Q: What surface does this minibinder cover on its target, a DUF1292 domain-containing protein from Flammeovirga?

Target sequence: MKTFKGVSIIDTDGKKKEFIIGAPFLGDESREIEEVYVEDWHQYPLVIVKTSLGEQHFADVAFEMLYEE

Starting binder: SVAEEAAERVKEAARRLKELAEADPKNKRKLMRAYAAFKTEESFFEHAVEGLPNKRELLREMERFQADLGLTDPEEILREN

Computed backbone of the complex, before any changes:
């Protein structure tokens, strides 16, 4: 059974970024990633990364859902 | 303060979103990115004011700033385009 673990994106700066539940947000140990999900927002995908100190919203990004085996 | 710095970031993001909507209303990709940036800063501000004795006043002042800027419903910017 595959278990969802997070999302990877290609941000508008062209860099690949990974958001794994339970991991630091972009290396910031003060912001633990609590949830990651994708919403269909006005016909465009919106990637939402909830951290212990706030939510990061990414619009107009390529993304891939990540699963554990 | 952390809360004052967070409030200034929300205001800047709100101004940029409004300015882009007025200057280039057909550019949905830029508008979507500006909107996402604004929502990000708004979320951080809401967390930054948690636990402060004047939390409600800070939230009310921010709502007023956004209303004065014409952003009572920021999603309308995207629907118009």
């Amino acid at each position: 059974m595959k278990t969802f673990k997070g999302v990877s994106i290609i941000d508008t700066d062209g860099k690949k970024k990974e958001f794994i539940i339970g991991a630091p947000f972009l290396g910031d140990e003060s912001r633990e990633i609590e949830e990651v999900y994708v919403e269909d927002w006005h016909q465009y995908p919106l990637v939402i990364v909830k951290t212990s100190l706030g939510e990061q919203h990414f619009a107009d990004v390529a993304f891939e859902m990540l699963y554990e085996e | 303060s952390v809360a004052e710095e967070a409030a200034e970031r929300v205001k800047e993001a709100a101004r940029r979103l409004k300015e882009l909507a007025e200057a280039d209303p057909k550019n949905k990709r830029k508008l979507m990115r500006a909107y996402a940036a604004f929502k990000t800063e708004e979320s951080f501000f809401e967390h930054a004011v948690e636990g402060l004795p004047n939390k409600r006043e800070l939230l009310r002042e921010m709502e007023r700033f956004q209303a004065d800027l014409g952003l009572t419903d920021p999603e309308e910017i995207l629907r118009e385009n």

A: It covers a patch of strands and loops. The binder's second helix lies across the target's Trp41, Tyr44 and the stretch from Leu53 to Asp60, while a binder loop reaches the target's Trp41 and His42. All structures and changes in binding described here are computed, with no measurement to confirm them.

Q: What does Ala36→Leu + Phe44→Glu + His47→Lys do? In the second helix, Ala36 touches the target's His57, Phe44 its Leu53 and Gly54, and His47 its Leu53.

A: Predicted binding is reduced, and the variant cannot be placed reliably. Two charges beside the target's nonpolar Leu53 may be unfavorable, or leucine may crowd its His57.

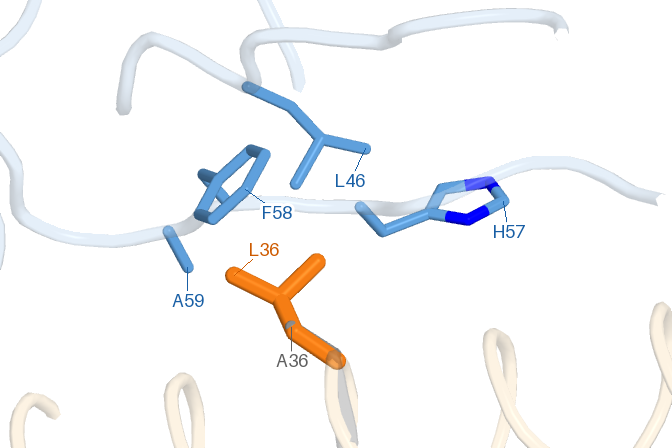
Ala36→Leu on the parent's pose near target Leu46, His57, Phe58 and Ala59, with the old side chain gray, the new one orange and target residues blue. Each close-up shows one of several predicted models, with close polar atoms joined by dashes; the text goes by what most predictions agree on, which may be fewer bonds.

Q: And Pro74→Arg, at a loop position with no steady target contact?

A: This is expected to enhance affinity, and it becomes the parent sequence. Arg74 makes no steady contact either, but the binder's Met32 and Tyr35 now reach the target's Leu46. The effect seems indirect, perhaps through freeing the loop from proline's rigid ring.

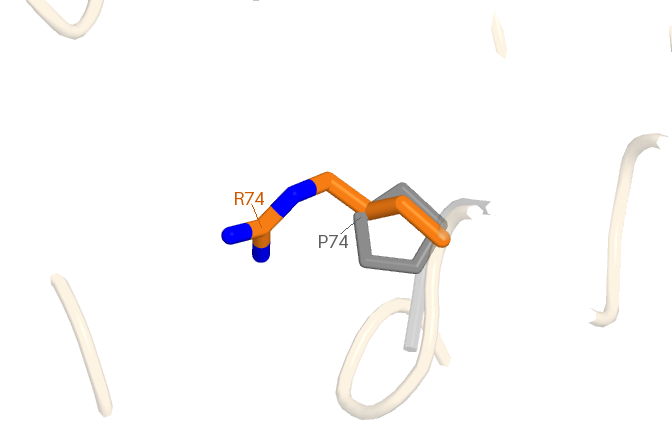
Pro74→Arg, with the old binder laid onto the new pose and no target residue close enough to draw.

Q: Ala36 rests on the target's His57, and the loop's Arg79 grazes its His42. What about Ala36→His + Arg79→Met?

A: The variant is a poorer predicted binder, with an uncertain placement. A ring may not fit where alanine's methyl sits, though the lost charge could also matter.

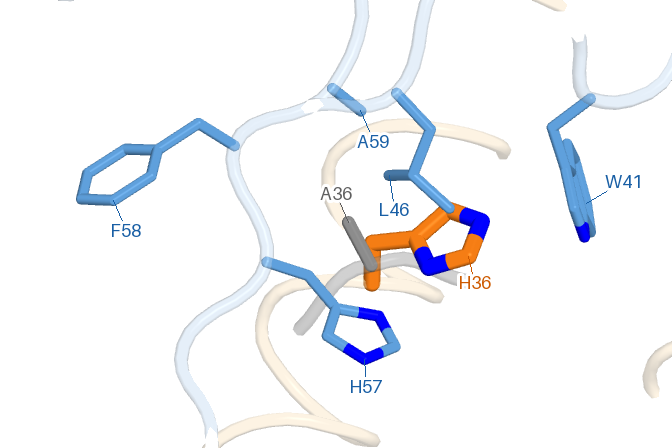
Ala36→His near target Trp41, Leu46, His57, Phe58 and Ala59.

Q: Ser43, in the second helix, touches the target's Glu55 and hydrogen-bonds to its backbone. How does Ser43→Gly fare?

A: Predicted binding is sharply reduced, and no dependable pose emerges. Glycine has no hydroxyl for that bond and tends to destabilize helices, so both effects probably contribute.

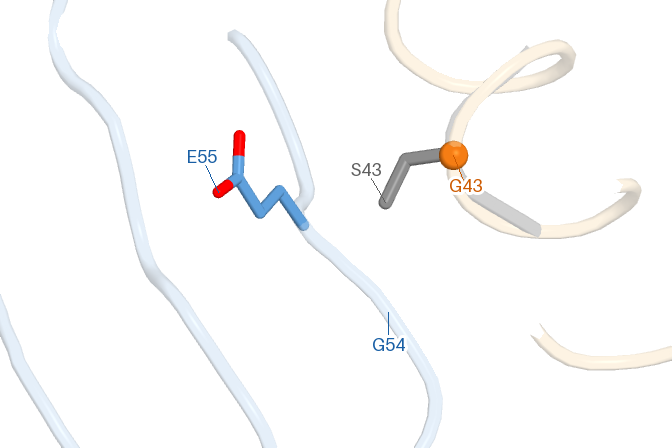
Ser43→Gly on the parent's pose, beside target Gly54 and Glu55.

Q: Earlier in that helix, Lys28 touches the target's Tyr44, while Arg29 and Arg33 form salt bridges with its Asp60. What follows from Lys28→Thr + Arg29→Met + Arg33→Ser?

A: It is expected to reduce affinity greatly, and the arrangement of the complex becomes unclear. Three positive charges disappear, including both partners of the target's Asp60, which is the likely cause.

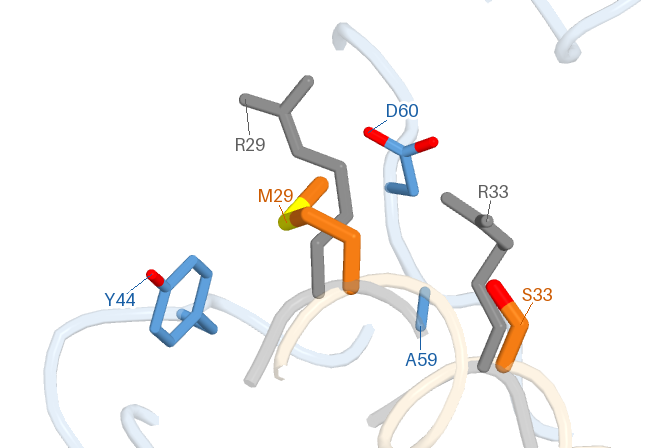
Arg29→Met + Arg33→Ser near target Tyr44, Ala59 and Asp60.

Q: What about Arg33→Lys + Ala36→Gln, at the contacts with the target's Asp60 and His57, respectively?

A: This is a much poorer predicted binder, without a trustworthy pose. Lysine keeps the charge but lacks arginine's flat, multiply hydrogen-bonding tip, and glutamine may be too large. Either could be responsible.

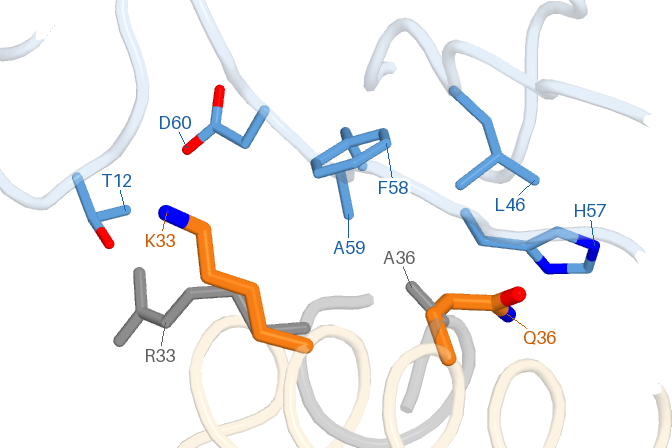
Arg33→Lys + Ala36→Gln near target Thr12, Leu46 and His57 through Asp60.

Q: Arg29 pairs with the target's Asp60, and the loop's Glu75 now only brushes its Trp41. How does Arg29→Gln + Glu75→Trp compare?

A: Predicted binding is reduced, and the binder's position is in doubt. Neutral glutamine cannot form the salt bridge, and tryptophan may be awkwardly large for the loop.

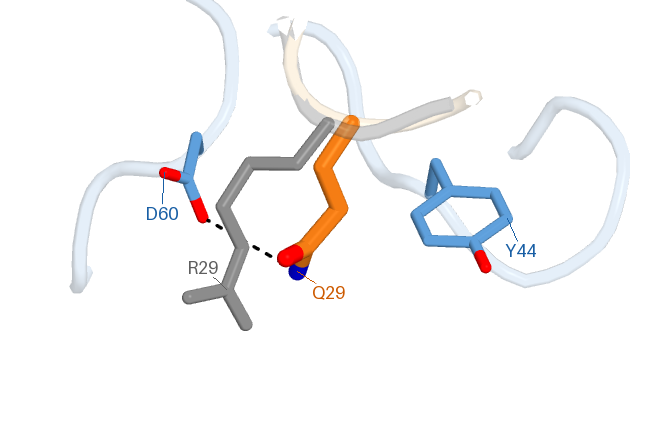
Arg29→Gln near target Tyr44 and Asp60.

Q: And Thr40→Asp + Ser43→Arg? These helix residues hydrogen-bond to the target's backbone at His57 and Glu55, respectively, and Thr40 also touches its Gln56.

A: A large reduction in affinity is expected, with no clear docking arrangement. Small hydroxyl side chains suit a close approach to a strand's backbone, and charged replacements probably disrupt that fit.

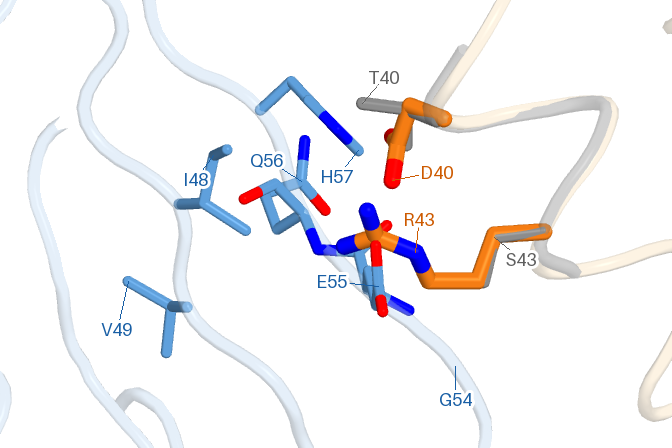
Thr40→Asp + Ser43→Arg on the parent's pose, near target Ile48, Val49 and Gly54 through His57.

Q: In the same helix, Met32 lies against the target's Trp41, Tyr44 and Leu46, while Ala34 has no steady contact. What does Met32→Val + Ala34→Leu give?

A: It gives a poorer predicted binder whose pose is unresolved. Valine has less reach, and leucine might disturb the binder's own packing, but this pair cannot separate the two.

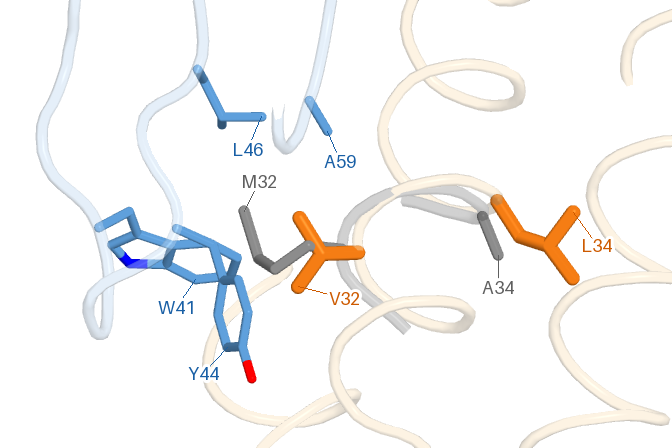
Met32→Val + Ala34→Leu near target Trp41, Tyr44, Leu46 and Ala59.

Q: What about Arg29→Ile + Glu75→Asp, changing the salt bridge to the target's Asp60 and the light touch on its Trp41?

A: This is expected to reduce affinity, and no placement is convincing. As with methionine and glutamine, position 29 loses its charge, a plausible shared cause, though each variant carries other mutations.

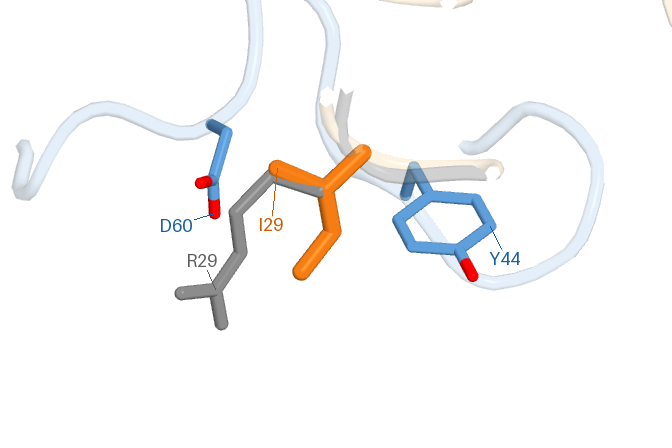
Arg29→Ile near target Tyr44 and Asp60.

Q: Tyr35 contacts the target's Trp41 and Leu46, Ala36 its His57, and Arg79 just reaches its His42. How does Tyr35→Leu + Ala36→Gly + Arg79→Gln do?

A: Predicted binding is greatly reduced, leaving the pose undetermined. Losing the aromatic ring may weaken packing on the target's Trp41, while glycine removes a methyl contact and may loosen the helix.

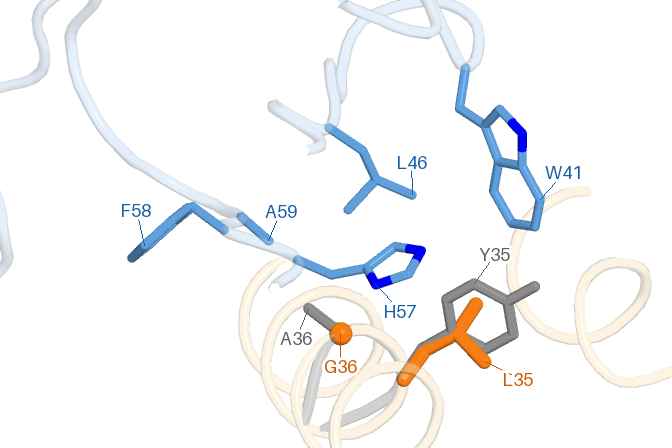
Tyr35→Leu + Ala36→Gly on the parent's pose, near target Trp41, Leu46, His57, Phe58 and Ala59.

Q: Lys39, in the second helix, leans on the target's His57. What happens with Lys39→Met?

A: Predicted binding is essentially unchanged, so the parent sequence stays. Met39 touches both Trp41 and His57 of the target, and the binder's loop gains contacts with target His42. However, the binder's Met32 and Tyr35 leave target Leu46, and Arg33 packs less against target Asp60. Gains and losses appear to cancel.

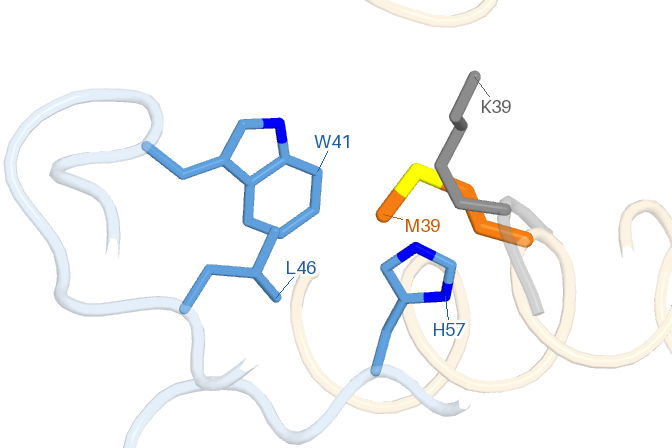
Lys39→Met near target Trp41, Leu46 and His57.

Q: And Met32→Val + Lys39→Met, pairing the residue on the target's Trp41, Tyr44 and Leu46 with the one on its His57?

A: This is a better predicted binder and becomes the parent sequence. Val32 keeps the target's Trp41 and Tyr44, and Met39 spans its Trp41 and His57. Contact with its Leu46 is lost, but the binder's Arg29 gains target Tyr44, and Thr40 adds hydrogen bonds to target His57.

Since Met39 alone changes little, valine makes the difference here, perhaps by letting the helix settle closer. Its earlier showing could reflect Leu34 or the absence of Met39.

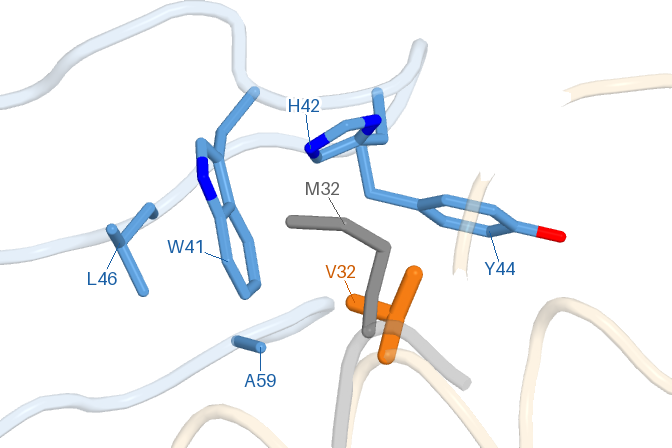
Met32→Val near target Trp41, His42, Tyr44, Leu46 and Ala59.

Q: What about Val10→Thr + Phe44→Tyr + Thr72→Asp? Phe44 touches the target's Leu53, Gly54 and Gln56; Val10 in the first helix and Thr72 in the loop have no steady contact.

A: Predicted binding is greatly improved, and all three enter the parent sequence. The binder's Tyr44 keeps target Leu53 and trades the other two contacts for target Arg31, while Glu75 packs against target Trp41. Thr10 and Asp72 still make no steady contact. A ring with a polar tip plausibly suits a leucine and an arginine together, but no single mutation can be credited.

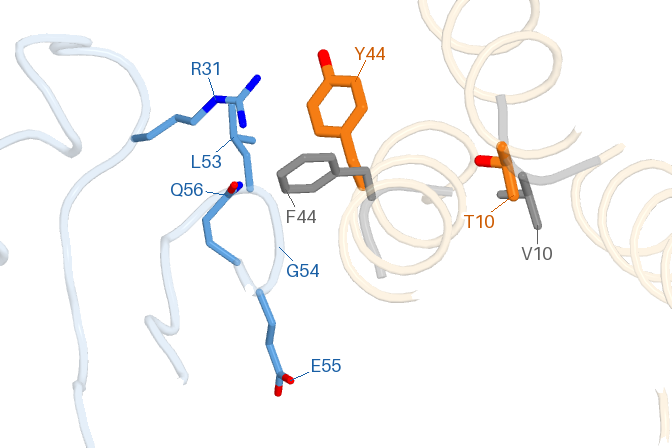
Phe44→Tyr + Val10→Thr, with target Arg31 and Leu53 through Gln56.

Q: Arg29 meets the target's Tyr44 and Asp60, Val32 its Trp41 and Tyr44, and Tyr35 its Trp41. How does Arg29→Lys + Val32→Ala + Tyr35→His fare?

A: It is a far poorer predicted binder, with no reliable geometry. All three side chains shrink, probably thinning the packing on the target's aromatic rings, and lysine may pair less well with its Asp60.

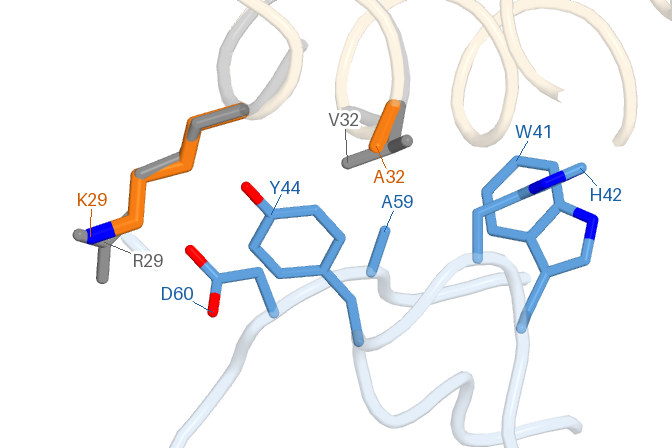
Arg29→Lys + Val32→Ala near target Trp41, His42, Tyr44, Ala59 and Asp60.

Q: And Val32→Ile + Arg33→Ala? Val32 sits on the target's Trp41 and Tyr44, while Arg33 touches its Thr12 and bridges to its Asp60.

A: This is expected to reduce affinity sharply. Ile32 keeps both contacts and adds the target's His42, but Ala33 only grazes its Ala59, and the binder's Glu75 stops packing on its Trp41. The missing salt bridge is the likeliest cause, though isoleucine is not tested alone.

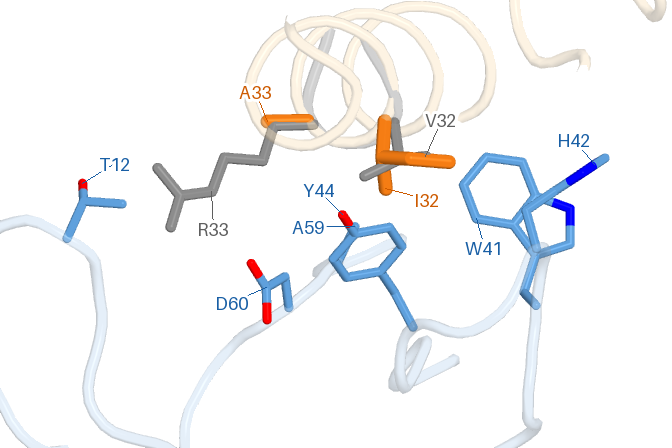
Val32→Ile + Arg33→Ala near target Thr12, Trp41, His42, Tyr44, Ala59 and Asp60.

Q: Which design comes out best overall?

A: The one carrying Val10→Thr + Met32→Val + Lys39→Met + Phe44→Tyr + Thr72→Asp + Pro74→Arg. It is a far better predicted binder than the start, with a confidently modelled interface.

Its sequence: SVAEEAAERTKEAARRLKELAEADPKNKRKLVRAYAAFMTEESYFEHAVEGLPNKRELLREMERFQADLGLDDREEILREN

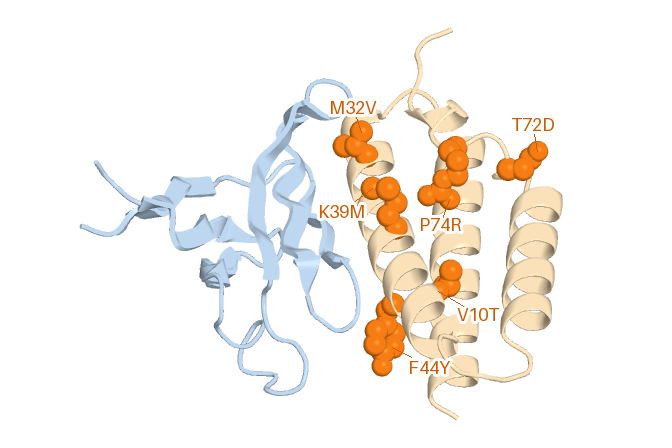
The whole final complex, with the target pale blue, the binder pale orange and side chains that differ from the start as orange spheres.

Q: What does this target want from a binder?

A: The predictions favor arginines at binder positions 29 and 33 for the target's Asp60, and Val32, Tyr35 and Met39 around its Trp41, with the loop's Glu75 and Leu78 alongside. Along the target's Glu55 to His57 strand, they favor small side chains: Ala36 and the hydrogen-bonding Thr40 and Ser43. Near the target's Leu53, they favor rings, the binder's Tyr44 and His47.

They disfavor replacing either arginine, even with lysine, putting bulk or glycine at 36, losing the hydroxyls at 40 and 43, and placing charges at 44 and 47. Most of these preferences are inferred from combined mutations; only the cost of Ser43→Gly is isolated.